Biochemist: The target is a carboxymuconolactone decarboxylase family protein: MVNVKEKLDWLMLHETKRTRKEDIDMDKGSPPLRPLALGSFKRIDAELGRITGNFWKLVWNKESPAIDQKTKYLLSLANAVGALRFRQATRELVKAYAIGLTVAEMDELFTLFAWNQGIGTFASEIASSPVFAAYQLIKTEEAKGKERQEIMKRLVENFGEDNPDVTTKPPRR

The starting antibody Fv is: VH: QVQLVQSGAEVKKPGASVKVSCKASGYSFDLSLFHWVRQAPGQRPEWMGWIIPIGGFTKYSQKFQDRVNLTRDTSASTVFMELINLRFEDTAIYYCIRLIFSGPWGQGTLVTVSS VL: EIVLTQSPLSLPVTLGQPASISCRSSQDLLDDDDDTSFNWFQQRPGQSPRRLIYKVSKRTSGVPDRFSGSGSGTDFTLRISRVEAEDIGVYYCMQDLQDPYTFGQGTRLEIK

The two are predicted to dock like this:
Amino acid sequence: MVNVKEKLDWLMLHETKRTRKEDIDMDKGSPPLRPLALGSFKRIDAELGRITGNFWKLVWNKESPAIDQKTKYLLSLANAVGALRFRQATRELVKAYAIGLTVAEMDELFTLFAWNQGIGTFASEIASSPVFAAYQLIKTEEAKGKERQEIMKRLVENFGEDNPDVTTKPPRR
Amino acid sequence: QVQLVQSGAEVKKPGASVKVSCKASGYSFDLSLFHWVRQAPGQRPEWMGWIIPIGGFTKYSQKFQDRVNLTRDTSASTVFMELINLRFEDTAIYYCIRLIFSGPWGQGTLVTVSS
Amino acid sequence: EIVLTQSPLSLPVTLGQPASISCRSSQDLLDDDDDTSFNWFQQRPGQSPRRLIYKVSKRTSGVPDRFSGSGSGTDFTLRISRVEAEDIGVYYCMQDLQDPYTFGQGTRLEIK
């Protein structure tokens, strides 16, 4: 029942002097979350963890960026699909959807992927991938009239870090 | 091992507010969903809502929606539950839970409301 | 809201013997994907609850096979084939079909 806008109004009413500035551009301008791989680097060496954390900030949390976050997700997604790194591609698609990527935009993106990779590679590698499964889940759920927050819940449940079979299984129903 | 570490116990007066933190160390924070559940002494657990840190998507139990707010700080891998206008019946242990109740729960945060 | 009713609320048992706990839902728990959104939780003394069973009968990773779940429609059962001392605690059924997600009253498992 309560949506994000109503909760934000409640928060403003309750804390008029609060530090809402960190969310000036709500989800579209928010810094991306740290990738799982950064945790792995610190388990190798604490200093490597610190260095890669700073590198991540330079790429994804740059002050005054020239490329907005949605565009960075789309570029990272396209690069991951081109390299057949589908676990990464799935994460990038879900993050882009969280900040407003539309089904119409995804249709064009996957059309571009088919153009760049060719019909054979698309059919054999991309169509059977978890990133395509996530895209199809989004299309199907939006066609049923489900709202983005409900679809995001399903995406996280089916493609989140606790799903060991992200690369091979169809979306859980 | 990755764990959910919650802030410490709090004692509050009726009408006050409390903000409980839950830090998710060692996991990716972005493709996670966090539930908040409370359990009063001798009572069944009671679901309060969930938050997905990426995008800040939330869902609230209708019972609590006017008094609870769920937020996150992505730079600290931390989610927060704020409950306002505290009542005596809000005395409970408050738990954060990552994903569909499948993992270990946070250690719990006892909030005691007394005059 | 969906009400879950557990029976019995207190269950004294002898070590090594079976135990059975029932839960009835006020409506069926079938979701749009034909999965049943029904769970069992265990809460040992002084600990947070943990999930034992999801989707009626599927064991969470690390849960011993002496625990099993069954049921259909609105009637569900948790069975422990041989009760061990570590099984003492309170057992809750739980539905996550729709908000608010709700728990049963709990069944306290005690050694006789």

Where do they meet?

Structural biologist: Mainly where the heavy chain's CDR loops cover target Leu33 and the helical stretches Arg91 to Ala98 and Arg148 to Val156. All structures and binding effects here are predicted, not measured. Numbering is sequential along each chain; antibody residues are marked heavy or light, and the rest are the target's.

Biochemist: Rank heavy Phe29Leu + Gly55Glu against the parent, our best design so far: which is predicted to bind more strongly?

Structural biologist: Heavy Phe29 rests against target Leu33, while heavy Gly55 grazes Asp27 and Ala98. The parent is modelled as far stronger. The mutant has no reliable pose, so repulsion between the glutamate and Asp27 is only a guess.

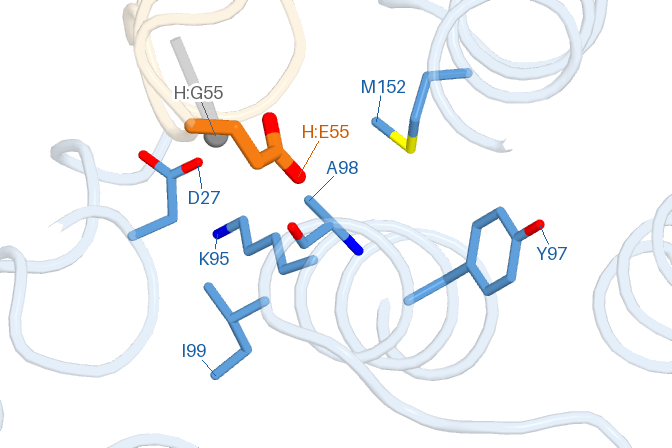
Heavy Gly55Glu overlaid on the parent's pose near Asp27 and Ala98, with the old residue gray, the new orange and the target blue. Here and below, any dashes link polar atoms that lie close in one sampled model; the text follows the consensus of the predictions, so the two can differ.

Biochemist: Is heavy Ser28Lys + Phe57Leu expected to strengthen binding?

Structural biologist: Heavy Ser28 skims Arg34 and Arg91; heavy Phe57 lies against Ala98, Arg148, Gln149 and Met152. No, it is predicted to weaken binding greatly. No convincing complex emerges; lysine may repel the arginines, or leucine may cover less surface than the ring.

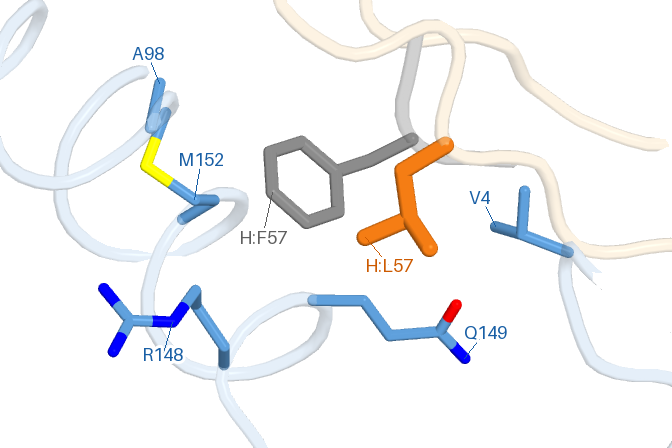
Heavy Phe57Leu overlaid near Ala98, Arg148 and Met152.

Biochemist: With heavy Asp30Glu + Ser32Tyr + Phe57Tyr, is the antibody expected to become less sticky?

Structural biologist: Besides that ring's contacts, heavy Asp30 brushes target Leu33, Arg34, Arg91 and Lys95, and heavy Ser32 brushes Val156. Yes, it is predicted to be far less sticky. Its placement is uncertain, and no single mutation can be blamed.

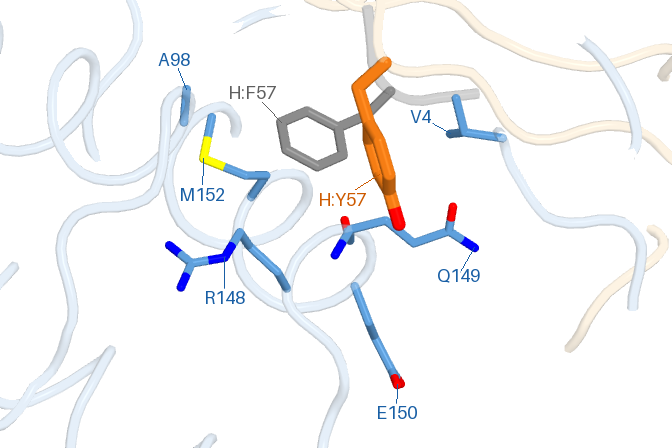
Heavy Phe57Tyr overlaid near Ala98, Gln149 and Met152.

Biochemist: Which has the stronger predicted binding, heavy Ile54Asp + Phe57Arg or the parent?

Structural biologist: Heavy Ile54 contacts Lys95 and shares Ala98 with heavy Phe57. The parent is computed to be much stronger. The mutant finds no clear pose, perhaps because charges replace two hydrophobic contacts.

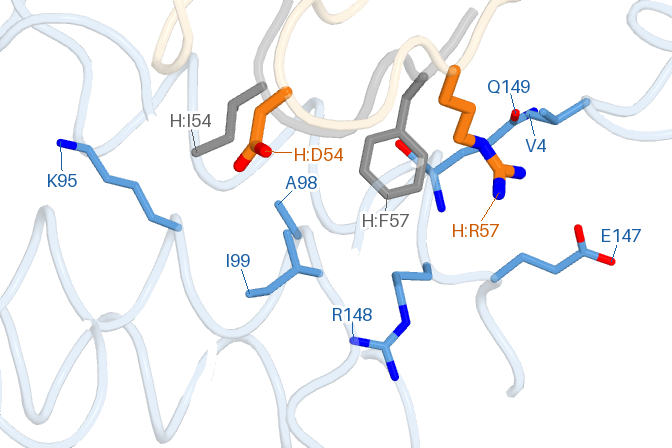
Heavy Ile54Asp + Phe57Arg overlaid near Lys95, Ala98 and Arg148.

Biochemist: Is heavy Asp30Glu + Ile100Thr predicted to strengthen binding?

Structural biologist: Heavy Asp30 only just reaches Lys95 and its neighbors, and heavy Ile100 has no steady partner. Yes, likely, and this becomes the parent. In a shifted pose, heavy Glu30 meets target Leu33 and forms a salt bridge with Lys95, plausibly through its longer reach. Heavy Thr100 hydrogen-bonds to Asp165, and heavy Arg98 to the Glu161 backbone. Either mutation could be responsible.

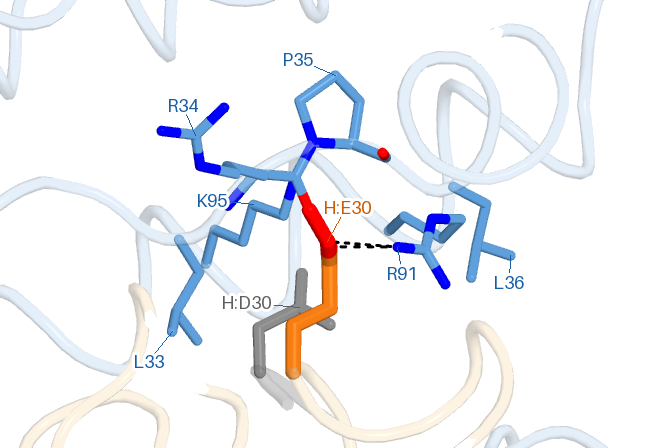
Heavy Asp30Glu beside target Leu33, Arg91 and Lys95.

Biochemist: Does heavy Phe57Tyr + heavy Ser102Asn + light Leu97Val lower its predicted stickiness?

Structural biologist: Heavy Phe57 occupies the Ala98 patch, heavy Ser102 hydrogen-bonds to Asp165, and light Leu97 makes no lasting contact. No, it is predicted to be stickier, so all three carry forward. Heavy Tyr57 keeps the ring's packing and adds a hydrogen bond to the Ala98 backbone, a plausible source of the gain, though not isolated. Neither other new residue engages steadily. The pose shifts, bringing heavy Tyr27 onto Lys169 and Pro170, while heavy Arg98 loses its bond to Glu161.

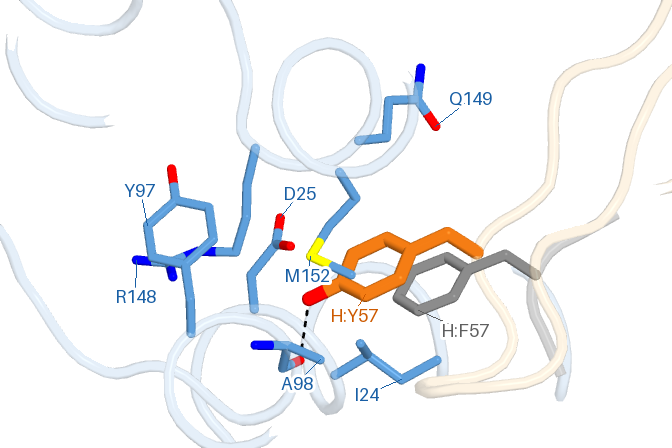
Heavy Phe57Tyr among Ala98, Arg148, Gln149 and Met152.

Biochemist: How does heavy Phe29Tyr + heavy Gly55Met + light Tyr101Ile rank against this parent?

Structural biologist: The old residues lightly touch Leu36 and Glu161, Ile24, and Lys153, respectively. The parent appears stronger as modelled. Heavy Tyr29 settles against Leu36, and heavy Met55 against Ile24, Ala98 and Ile99, while light Ile101 has no steady partner. Heavy Tyr27 leaves Lys169 and Pro170, which may outweigh the added packing.

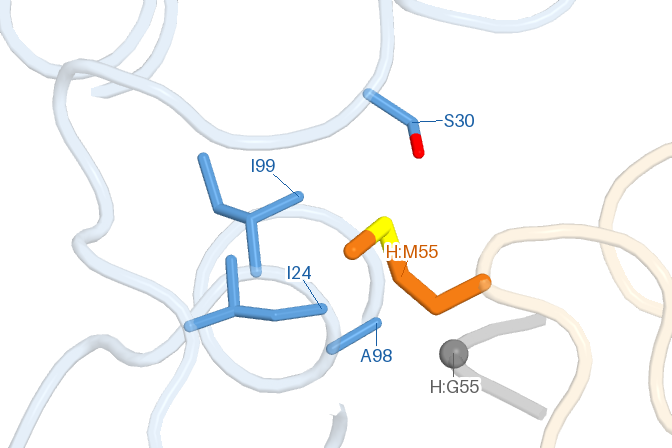
Heavy Gly55Met beside Ile24, Ala98 and Ile99.

Biochemist: Is heavy Leu31Phe + Tyr57Lys expected to tighten binding?

Structural biologist: Heavy Leu31 nestles among Arg91, Lys95, Gly160 and Glu161, its backbone hydrogen-bonding to Glu161; heavy Tyr57 holds Ala98. No, it probably loosens it greatly. There is no dependable pose; phenylalanine may crowd its site, and lysine may repel Arg148.

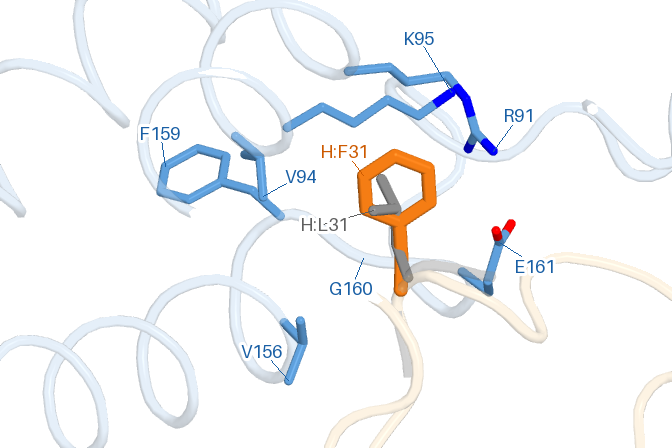
Heavy Leu31Phe overlaid near Arg91, Lys95 and Glu161.

Biochemist: With heavy Tyr27Ser + Ile54Val + Thr58Arg, is it modelled as less sticky?

Structural biologist: Heavy Tyr27 hydrogen-bonds to Arg43 and lies along Thr168 to Pro170. Heavy Ile54 contacts target Leu33 and Lys95; heavy Thr58 grazes Lys21 and Gln149. Yes, far less sticky, by prediction. Heavy Val54 still packs and heavy Arg58 pairs with Asp23, but heavy Ser27 merely skims Leu36 and Glu161. The pose shifts and heavy Leu31 loses a bond to Glu161. Removing the ring may cost an anchor.

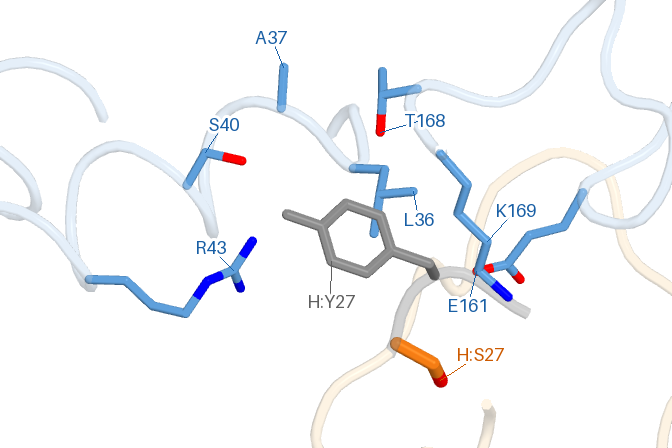
Heavy Tyr27Ser with Arg43, Thr168 and Lys169.

Biochemist: Which is computed to be stronger, heavy Tyr27Lys + Glu30Leu + Ile54Tyr or the parent?

Structural biologist: Heavy Tyr27 and heavy Ile54 sit as just described, and heavy Glu30 now bridges both Arg91 and Lys95. The parent is predicted to win by far. The mutant cannot be placed reliably; leucine cannot make those salt bridges, and lysine may repel Arg43 or Lys169.

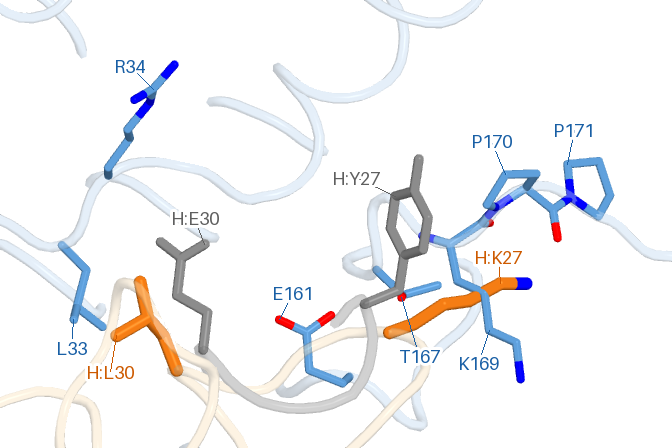
Heavy Tyr27Lys + Glu30Leu overlaid near target Leu33, Lys169 and Pro170.

Biochemist: Would heavy Leu31Ile + Gly55Ala be expected to strengthen binding?

Structural biologist: Heavy Leu31 fits between Lys95 and the Glu161 loop, and heavy Gly55 skims Ile24. No, predicted binding weakens sharply. No trustworthy pose explains why. Branching near the backbone may spoil the fit, or the loop may need glycine's flexibility.

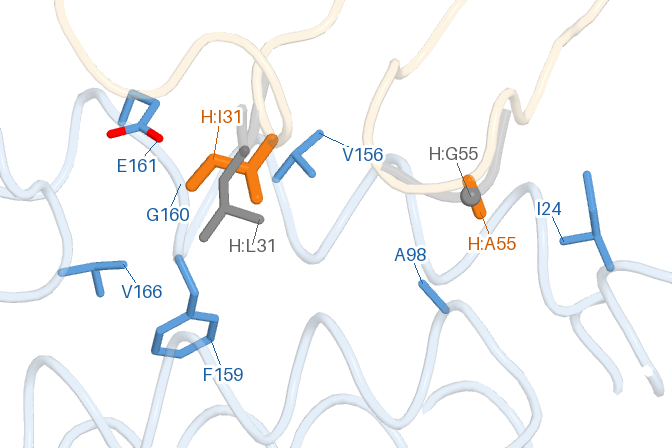
Heavy Leu31Ile + Gly55Ala overlaid near Ile24, Gly160 and Glu161.

Biochemist: Does heavy Leu33Phe + Tyr57Arg reduce the predicted stickiness?

Structural biologist: Heavy Leu33 leans on Lys153 and Val156, and heavy Tyr57 on the patch including Arg148. Yes, the expected drop is large. The pose is unresolved; extra bulk or arginine facing arginine could be responsible.

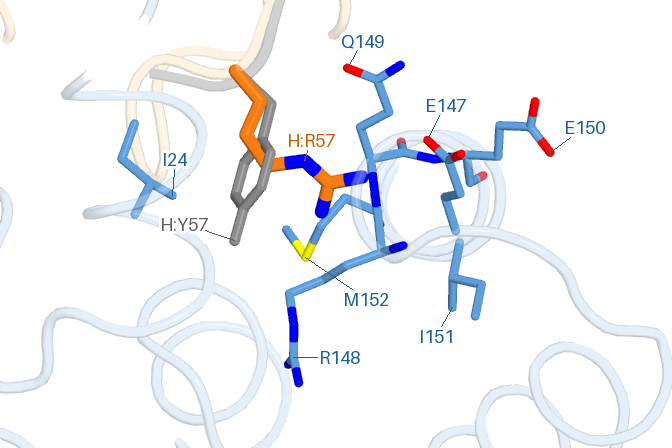
Heavy Tyr57Arg overlaid near Arg148, Gln149 and Met152.

Biochemist: Rank heavy Gly26Phe + Trp50Glu + Tyr57Asn against the parent.

Structural biologist: Heavy Gly26 brushes Leu36, and heavy Trp50 covers Lys153 and shares Gln149 with heavy Tyr57. The parent is predicted to be far stronger. No firm arrangement emerges, possibly because two rings are stripped from one target helix.

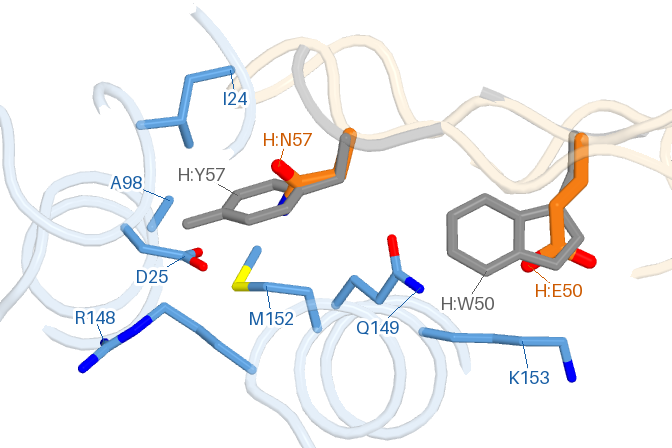
Heavy Trp50Glu + Tyr57Asn overlaid near Gln149, Met152 and Lys153.

Biochemist: Is heavy Gly55Val + heavy Tyr57Met + light Asp33Tyr likely to help?

Structural biologist: Heavy Gly55 lies near Ile24, heavy Tyr57 bonds to Ala98, and light Asp33 pairs with Lys144. No, binding is expected to weaken greatly. The geometry is uncertain, but losing both a hydroxyl and a salt bridge may contribute.

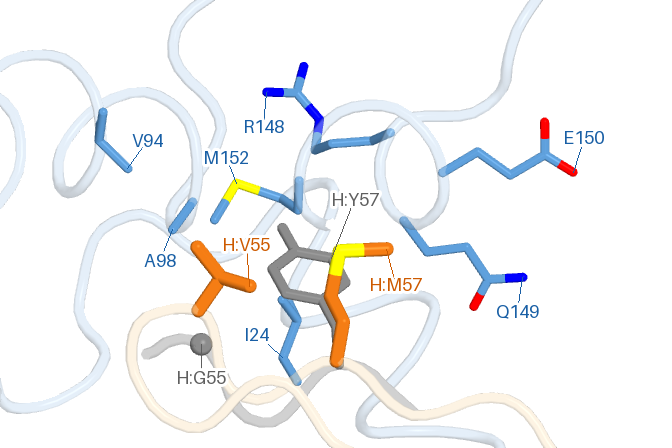
Heavy Gly55Val + Tyr57Met overlaid near Ile24, Ala98 and Met152.

Biochemist: With heavy Glu30Asp + Tyr57Leu + Thr100Pro, is it predicted to become less sticky?

Structural biologist: Heavy Glu30 holds Arg91 and Lys95, and heavy Tyr57 its usual patch; heavy Thr100 no longer has a steady contact. Yes, it is modelled as far less sticky. The pose shifts and heavy Pro100 meets Asp162, but heavy Asp30 bridges only Lys95, and heavy Leu57 retains only Met152. Both shorter side chains may simply reach too little.

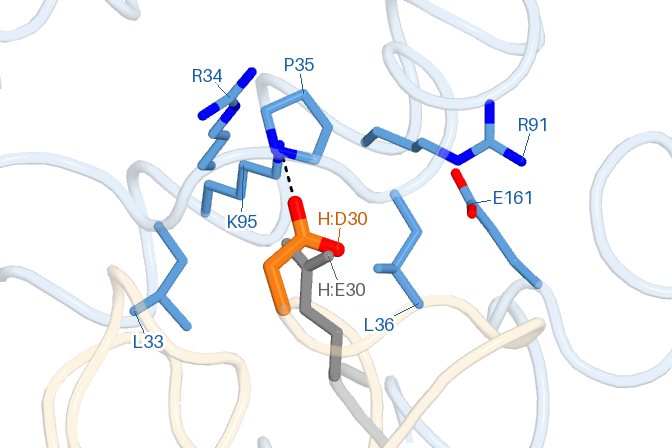
Heavy Glu30Asp beside Arg91, Lys95 and Glu161.

Biochemist: Which is expected to bind more strongly, heavy Ser32Tyr + heavy Tyr57Phe + light Val56Ala or the parent?

Structural biologist: Heavy Ser32 grazes Val156, heavy Tyr57 bonds to Ala98, and light Val56 has no stable contact. The parent looks much stronger in the prediction. Heavy Phe57 packs without the hydrogen bond, neither other new residue engages, and a pose shift pulls heavy Tyr27 off its partners. The missing hydroxyl may matter, but heavy Ser32Tyr is also suspect: it accompanied the earlier loss with heavy Asp30Glu + Phe57Tyr, both since adopted.

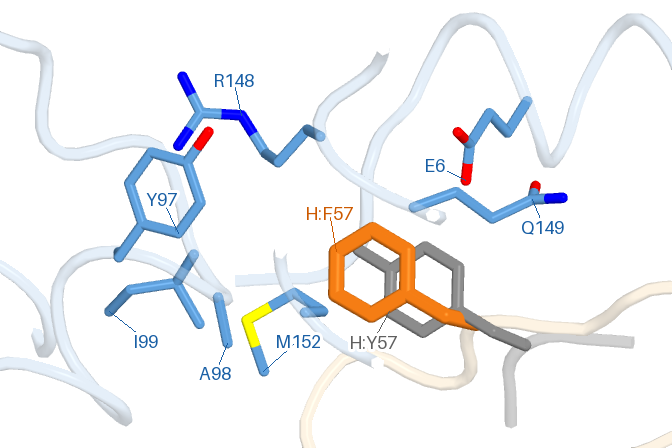
Heavy Tyr57Phe among Ala98, Arg148 and Met152.

Biochemist: Which design is best overall?

Structural biologist: The one carrying heavy Asp30Glu + Phe57Tyr + Ile100Thr + Ser102Asn and light Leu97Val, predicted to bind far better than the start, with a confidently modelled interface: VH: QVQLVQSGAEVKKPGASVKVSCKASGYSFELSLFHWVRQAPGQRPEWMGWIIPIGGYTKYSQKFQDRVNLTRDTSASTVFMELINLRFEDTAIYYCIRLTFNGPWGQGTLVTVSS VL: EIVLTQSPLSLPVTLGQPASISCRSSQDLLDDDDDTSFNWFQQRPGQSPRRLIYKVSKRTSGVPDRFSGSGSGTDFTLRISRVEAEDIGVYYCMQDVQDPYTFGQGTRLEIK

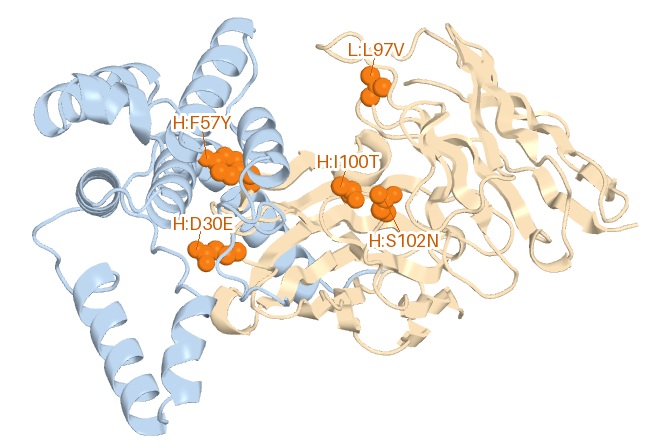
The final complex, target pale blue and antibody pale orange, with mutated side chains as orange spheres.

Biochemist: What does this target want from a binder?

Structural biologist: The predictions favor tyrosine at heavy 57, packing while bonding to the Ala98 backbone; glutamate at heavy 30, reaching Arg91 and Lys95; tyrosine at heavy 27, against Arg43 and Pro170; and leucine at heavy 31, beside Glu161. Hydrophobic heavy Leu33, Trp50 and Ile52 cover the Lys153 helix, and heavy Ile54 meets Lys95. At the edges, heavy Arg98 pairs with Asp162, and light Asp32 and Asp33 with target Lys146 and Lys144.

They disfavor nonaromatic residues at heavy 27 or 57, tyrosine at heavy 32, and replacing heavy Leu31 or Gly55. Every mutant combines several mutations, so each preference remains an inference.